# A minibinder on the VapC ribonuclease: mutations at a helix-and-loop surface

The target was ribonuclease VapC from the Terrabacteria group; VapC proteins are typically the toxin half of bacterial toxin–antitoxin pairs. The sequence used may be one domain of the protein.

Target sequence: MTLADAGPLVALIDADETDHEVCRFALAGLRPPLLTTWPAFTEAMYLLSRAGGRAGQDALWRLLLTGRLDIADLSRSALERSSRLMAKYADLPMDLADATLVALAEERGLRKVFTLDRDFRIYRIHGRQRFEIIPG

The binder was a 70-residue minibinder made of three helices joined by loops.

Starting design: SEDFNLDPDKNDEGPWFAFERAKERGASPETLKSFLDRMIAKFESEPPNPRADRWRQQAIDALRALRAEL

Both the structures and the effects on binding described here were computed by a structure prediction model that scores the interface; nothing was measured.

In the starting model, the binder covered a target helix running from E21 to G29, the loop after it (L30, R31, P32), and a second patch at T66, G67 and R68. The binder's first helix supplied W16, which lay over G29 through P32, and F17, which reached P32 and the T66–R68 patch. P15 touched A28, and the backbone of E13 hydrogen-bonded to R68. From the second helix, F43 rested on F25 and A28. In the next loop, E46 formed a salt bridge with R24, although it also sat near E21, a like charge. On the third helix, W55 covered F25, A26, I134 and P135, while R56 lay against F25 and A59 against A28.

## P15Y

The first mutation was P to Y at position 15, at the start of the binder's first helix. According to the prediction, the P15Y mutant bound the target far worse than the working design, which stayed as it was. P15 had made a small contact with A28. Y15 kept that contact and added a side-chain hydrogen bond to the A28 backbone, but the whole pose shifted. E13 lost its backbone bond to R68, W16 lost G29 and E20 lost P32. The larger tyrosine probably did not fit without displacing its neighbors.

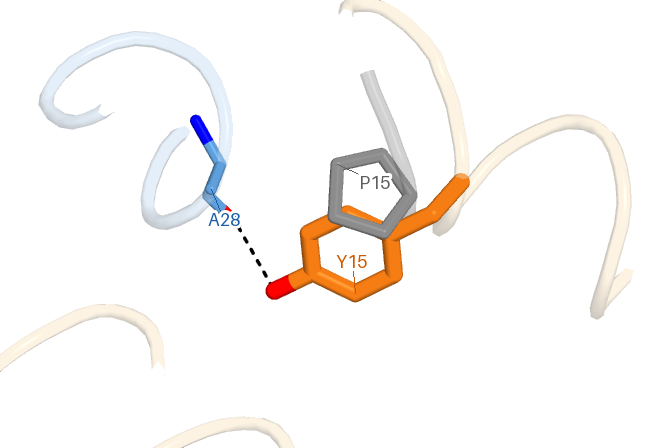
P15Y near target residue A28, with the old side chain in gray, the new one in orange and the target in blue. The close-ups each come from a single predicted structure, whose polar contacts are dashed; a bond that most other predictions lack is treated as absent in the text.

## E20N

The next mutation was E to N at position 20, on the outer part of the first helix. With E20N, the predicted hold of the binder on the target loosened greatly, and the mutation was not kept. E20 had lain against P32, whereas N20 only grazed it. E13 again lost its backbone bond to R68, and A59 lost A28. Asparagine is shorter than glutamate, which may be why it covered P32 less well.

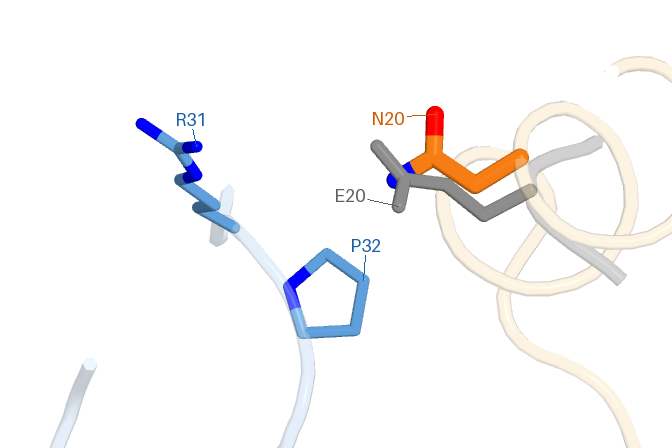
E20N near target residues R31 and P32.

## E13D, F17M and L63I

This mutant combined E to D at position 13, F to M at position 17 and L to I at position 63. Our model estimated that the trio strongly diminished binding, so the working design was unchanged. D13 gained a salt bridge with R68 in place of the backbone bond made by E13. M17 still touched P32 and R68 but lost T66 and G67, which F17 had covered. Position 63 had no steady target contact before or after. Replacing a flat aromatic ring with a flexible chain may have cost coverage, but the three mutations were not separated.

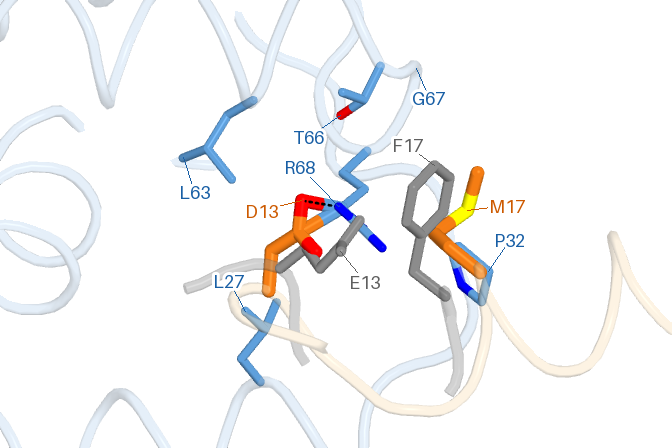
F17M and E13D near target residues L27, P32, L63, T66, G67 and R68.

## E46D

Here E became D at position 46, in the loop after the second helix. For this binder, E46D was predicted to hinder binding severely, and it was dropped. E46 had paired with R24 and rested on F25, despite lying near the like-charged E21. With D46 the model did not settle on a reliable placement, so no new contacts can be read. Aspartate carries the same charge on a shorter chain, so reach may have been the problem.

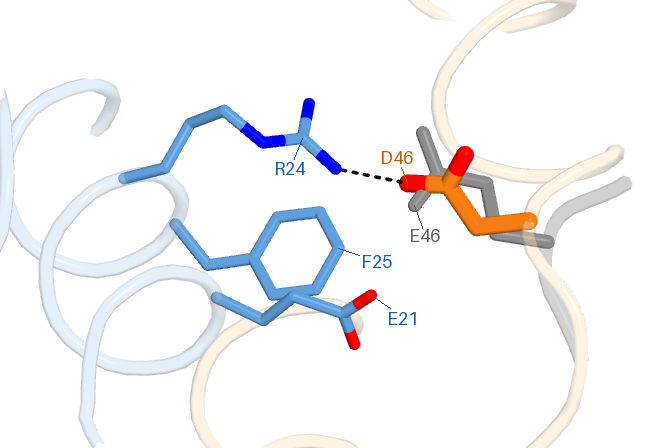
E46D near target residues E21, R24 and F25.

## E13W, E46V and R56W

This mutant carried E to W at position 13, E to V at position 46 and R to W at position 56. Grafting all three onto the working design greatly loosened its predicted grip on the target, and none was carried forward. The original residues had supplied the backbone bond to R68, the salt bridge with R24 and two contacts with F25. The mutant's docking was too uncertain to show what replaced them. Valine cannot form a salt bridge, a likely cost at position 46, but the trio does not show which mutation mattered most.

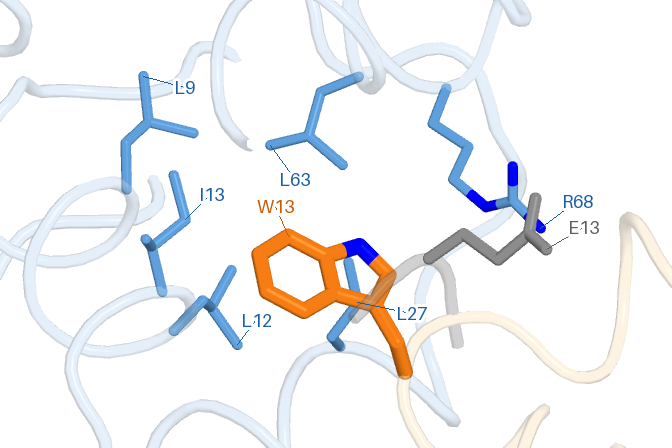
E13W near target residues L9, L12, I13, L27, L63 and R68.

## G14D, F17W and W55A

The next three mutations were G to D at position 14, F to W at position 17 and W to A at position 55. Tried together, they raised binding to the target, per the model, and the triple mutant became the working design. G14 had made only a slight contact with L27; D14 rested on L27 and R68 and formed a salt bridge with R68. W17 kept P32, G67 and R68 but gave up T66. A55 lost the broad contact made by W55 and touched V22 instead.

The pose also shifted. The D12 backbone now hydrogen-bonded to R24, E13 moved onto R24, and A62 met G29. The new opposite-charge pair at R68 probably helped, though the trio leaves the credit shared.

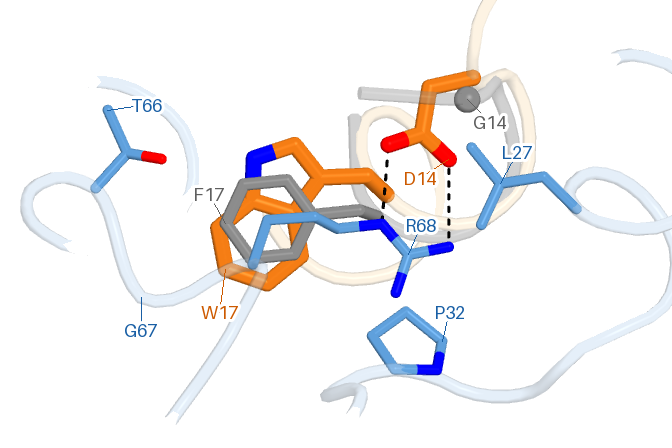
F17W and G14D near target residues L27, P32, T66, G67 and R68.

## R54Y

This mutation was R to Y at position 54, on the third helix. According to the prediction, the R54Y mutant bound the target about as well as the working design, which was retained. The R54 side chain had hydrogen-bonded to the backbone of G136; Y54 rested against G136 instead. D12 lost its backbone bond to R24, and E20 lost a salt bridge with R31 that it had in the working design. The tyrosine ring may have made up for the lost polar contact.

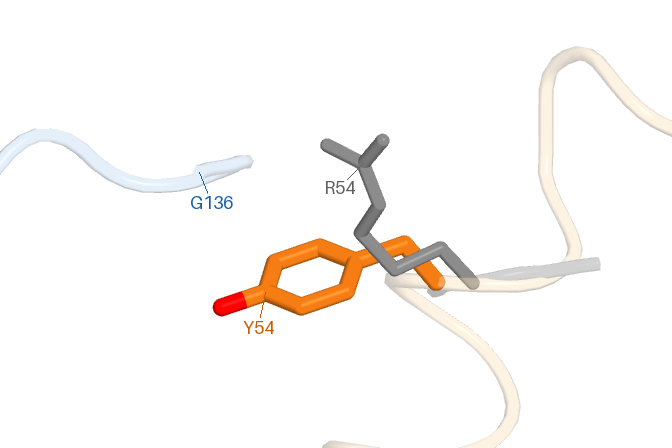
R54Y near target residue G136.

## F43L, R54Y and R56V

R54Y returned here alongside F to L at position 43 and R to V at position 56. With these three mutations, the predicted hold of the binder on the target was essentially unchanged, and the working design stayed in place. L43 kept A28 but lost F25, while V56 still touched F25. Y54 reached P135 and G136. W16 gained a side-chain hydrogen bond to the A28 backbone as the pose shifted, while D12 again lost its bond to R24. Gains and losses may have balanced, with nonpolar side chains preserving part of the greasy contact.

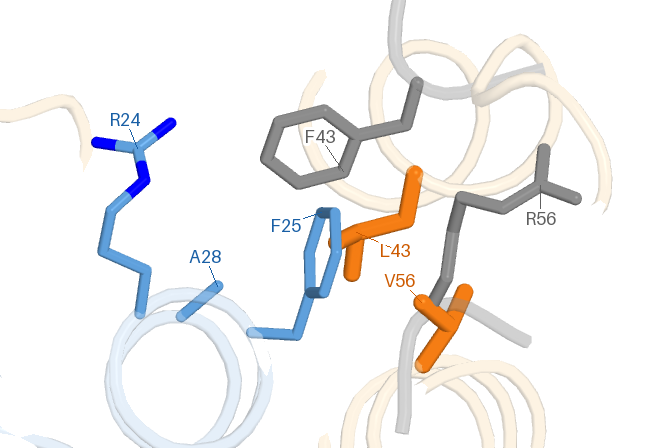
F43L and R56V near target residues R24, F25 and A28.

## E20V, E46I and R54S

This mutant combined E to V at position 20, E to I at position 46 and R to S at position 54. Our model estimated that the trio strongly diminished binding, and the working design was kept. V20 lost both the salt bridge with R31 and the contact with P32. I46 still rested on E21 and F25 but could not pair with R24. S54 no longer reached G136. Losing two acidic partners for target arginines is a plausible cause, though the share of each mutation is unknown.

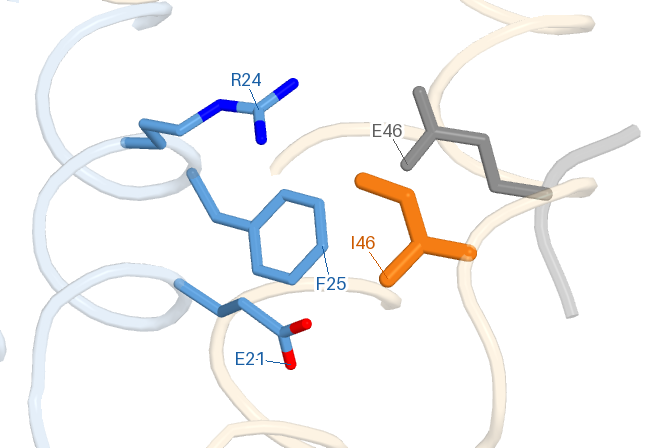
E46I near target residues E21, R24 and F25.

## P15G, R54Y and R56Q

Next came P to G at position 15, R to Y at position 54 and R to Q at position 56. For this binder, the combination was predicted to hinder binding severely, so it was set aside. The model gave no dependable docking, leaving the new contacts unreadable. R54Y alone had been predicted neutral, so suspicion falls on the other two mutations or on the combination. Glycine is more flexible than proline and may have loosened the start of the helix.

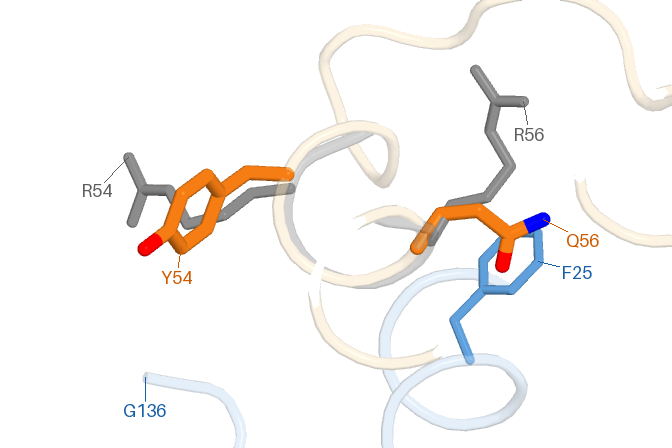
R54Y and R56Q laid onto the earlier design's pose, near target residues F25 and G136.

## E20M, R54N and A59K

This mutant carried E to M at position 20, R to N at position 54 and A to K at position 59. Grafting them onto the working design greatly loosened its predicted grip on the target, and all three were left out. E20 had paired with R31 and rested on P32, while A59 had touched F25. The mutant could not be placed reliably. Methionine has no charge to offer R31, which may have contributed, but the mutations were not tested apart.

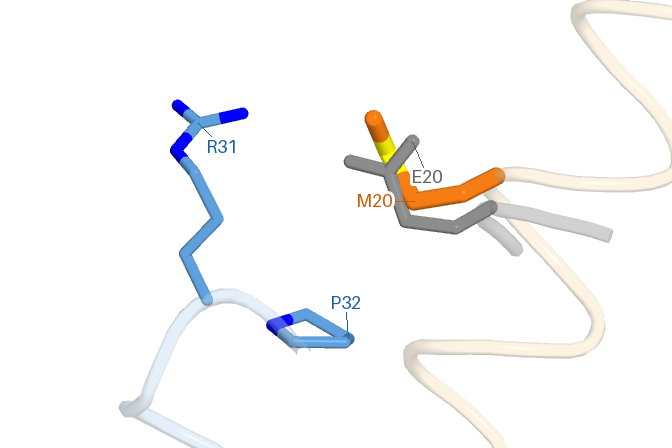
E20M laid onto the earlier design's pose, near target residues R31 and P32.

## A59L

A single mutation followed, A to L at position 59 on the third helix. Tried alone, it sharply lowered binding to the target, per the model, and alanine was kept. L59 held on to F25 and even added A28. Elsewhere, however, D14 lost L27, E20 lost P32 and F43 lost A28. The larger side chain probably crowded a tight spot, gaining a local contact at its neighbors' expense.

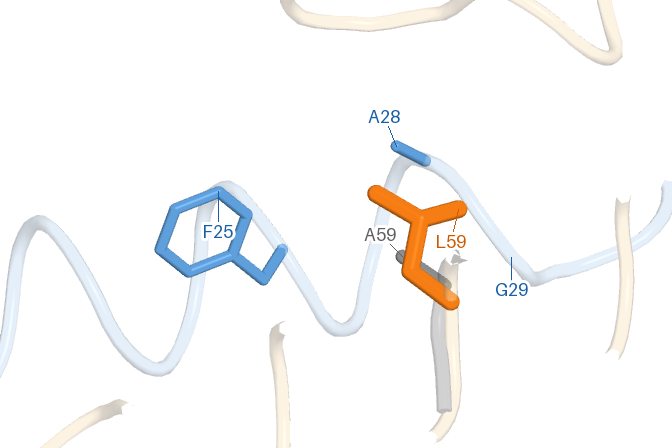
A59L near target residues F25, A28 and G29.

## D14N

Position 14 was then changed from D to N. According to the prediction, the D14N mutant bound the target worse than the working design, which kept its aspartate. N14 stayed against L27 and gained a side-chain hydrogen bond to that residue's backbone, but the contact and salt bridge with R68 disappeared. D12 and E13 also lost their contacts with R24. Asparagine is close to aspartate in size but uncharged, so the missing charge is the likeliest reason.

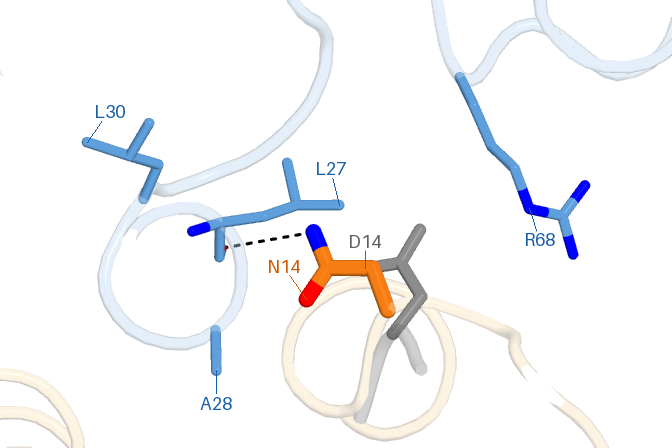
D14N near target residues L27, A28, L30 and R68.

## F19Y

The next mutation was F to Y at position 19, on the first helix. With F19Y, the predicted hold of the binder on the target tightened, and this mutant became the working design. Neither F19 nor Y19 had a steady contact with the target, and no other contact change was noted. Tyrosine adds a polar hydroxyl to the ring, but the contacts do not explain the gain.

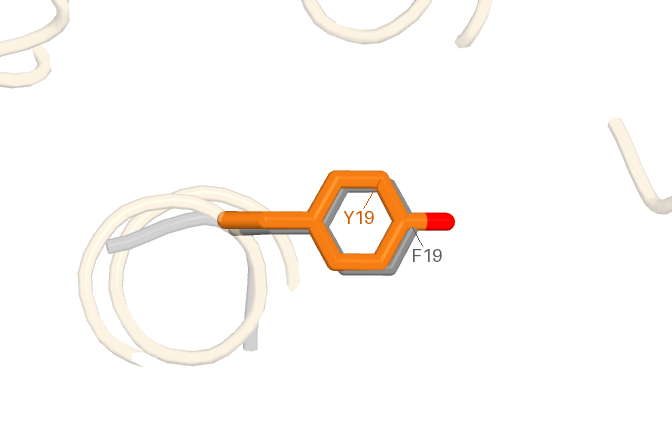
F19Y, with no target residue close enough to be drawn.

## E13K, A59E and E69D

This mutant combined E to K at position 13, A to E at position 59 and E to D at position 69. Our model estimated that the trio strongly diminished binding, and the working design was not altered. E13 had hydrogen-bonded to H20 and rested on R24, A59 had touched F25, and E69 had only brushed R31. No trustworthy placement emerged for the mutant. Lysine would put a positive charge near R24, a likely source of repulsion, but the loss cannot be assigned to it alone.

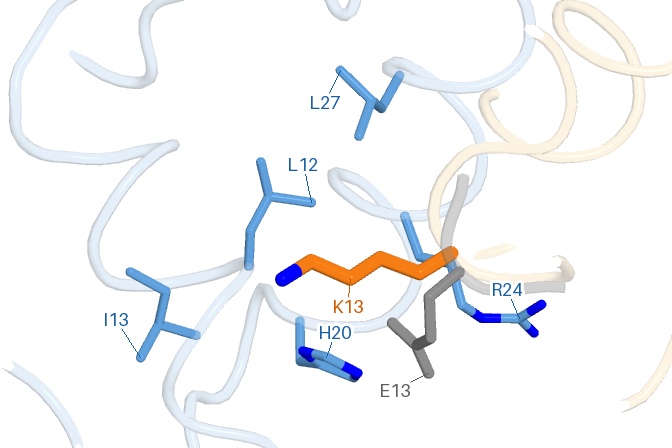
E13K laid onto the earlier design's pose, near target residues L12, I13, H20, R24 and L27.

## R56I

The last mutation was R to I at position 56, on the third helix. For this binder, R56I was predicted to hinder binding, and arginine was retained. I56 still rested on F25, and W17 and A55 gained contacts. D12 lost its backbone bond to R24, and E20 lost P32. These changes do not clearly explain the result: the D12 bond had also vanished in mutants predicted to be neutral, one of which carried valine at position 56.

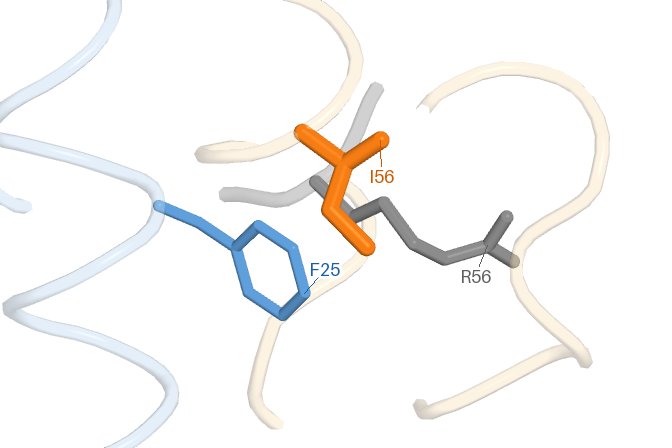
R56I near target residue F25.

## The design that emerged

The best design overall was the F19Y mutant, which also carried G14D, F17W and W55A. It was predicted to bind far better than the starting design, with a confidently modelled interface.

Final design: SEDFNLDPDKNDEDPWWAYERAKERGASPETLKSFLDRMIAKFESEPPNPRADRARQQAIDALRALRAEL

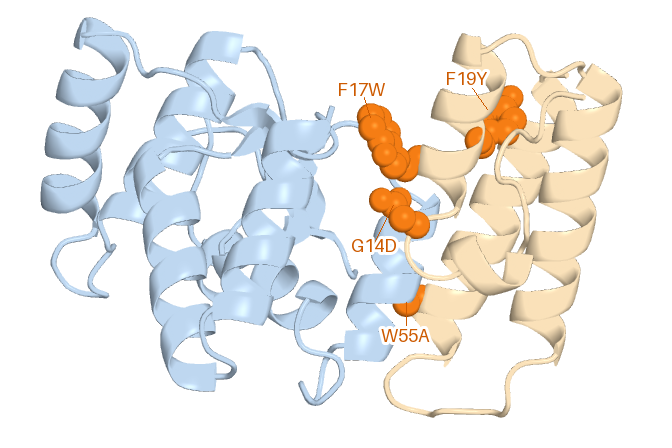
The whole final complex, with the target in pale blue, the binder in pale orange and the side chains that differ from the start shown as orange spheres.

## What this target wants from a binder

The predictions favor acidic side chains facing the target's arginines. The clearest case is position 14, where aspartate paired with R68 and asparagine alone was worse. Position 46 favors glutamate, which reached R24; aspartate alone was far worse, and valine and isoleucine failed in combinations. Position 20 also favors glutamate, over P32 and near R31. Asparagine alone was far worse there, and valine and methionine appeared only in failed groups.

Aromatic side chains suit the first helix, where W16 covers G29 to P32 and W17 covers P32, G67 and R68. Tryptophan at position 17 arrived with other mutations, however, so its own value is unproven. Position 43 needs a greasy side chain over F25 and A28; leucine was tolerated there within a neutral trio.

Small or compact residues are favored where the binder sits close. Alanine at position 59 was much better than leucine, and proline at position 15 much better than tyrosine. Alanine at position 55 belonged to a successful trio, but was not tested alone.

Other positions call for more caution. Position 54 accepted tyrosine in place of arginine. Position 56 favors arginine over isoleucine, though valine passed in a neutral group. Tyrosine at position 19 helped for reasons the contacts do not reveal.

The main things to avoid are shortening or neutralizing the acids that face R24 and R68, and forcing bulk into positions 15 and 59. A new local contact is not enough if neighboring contacts are lost.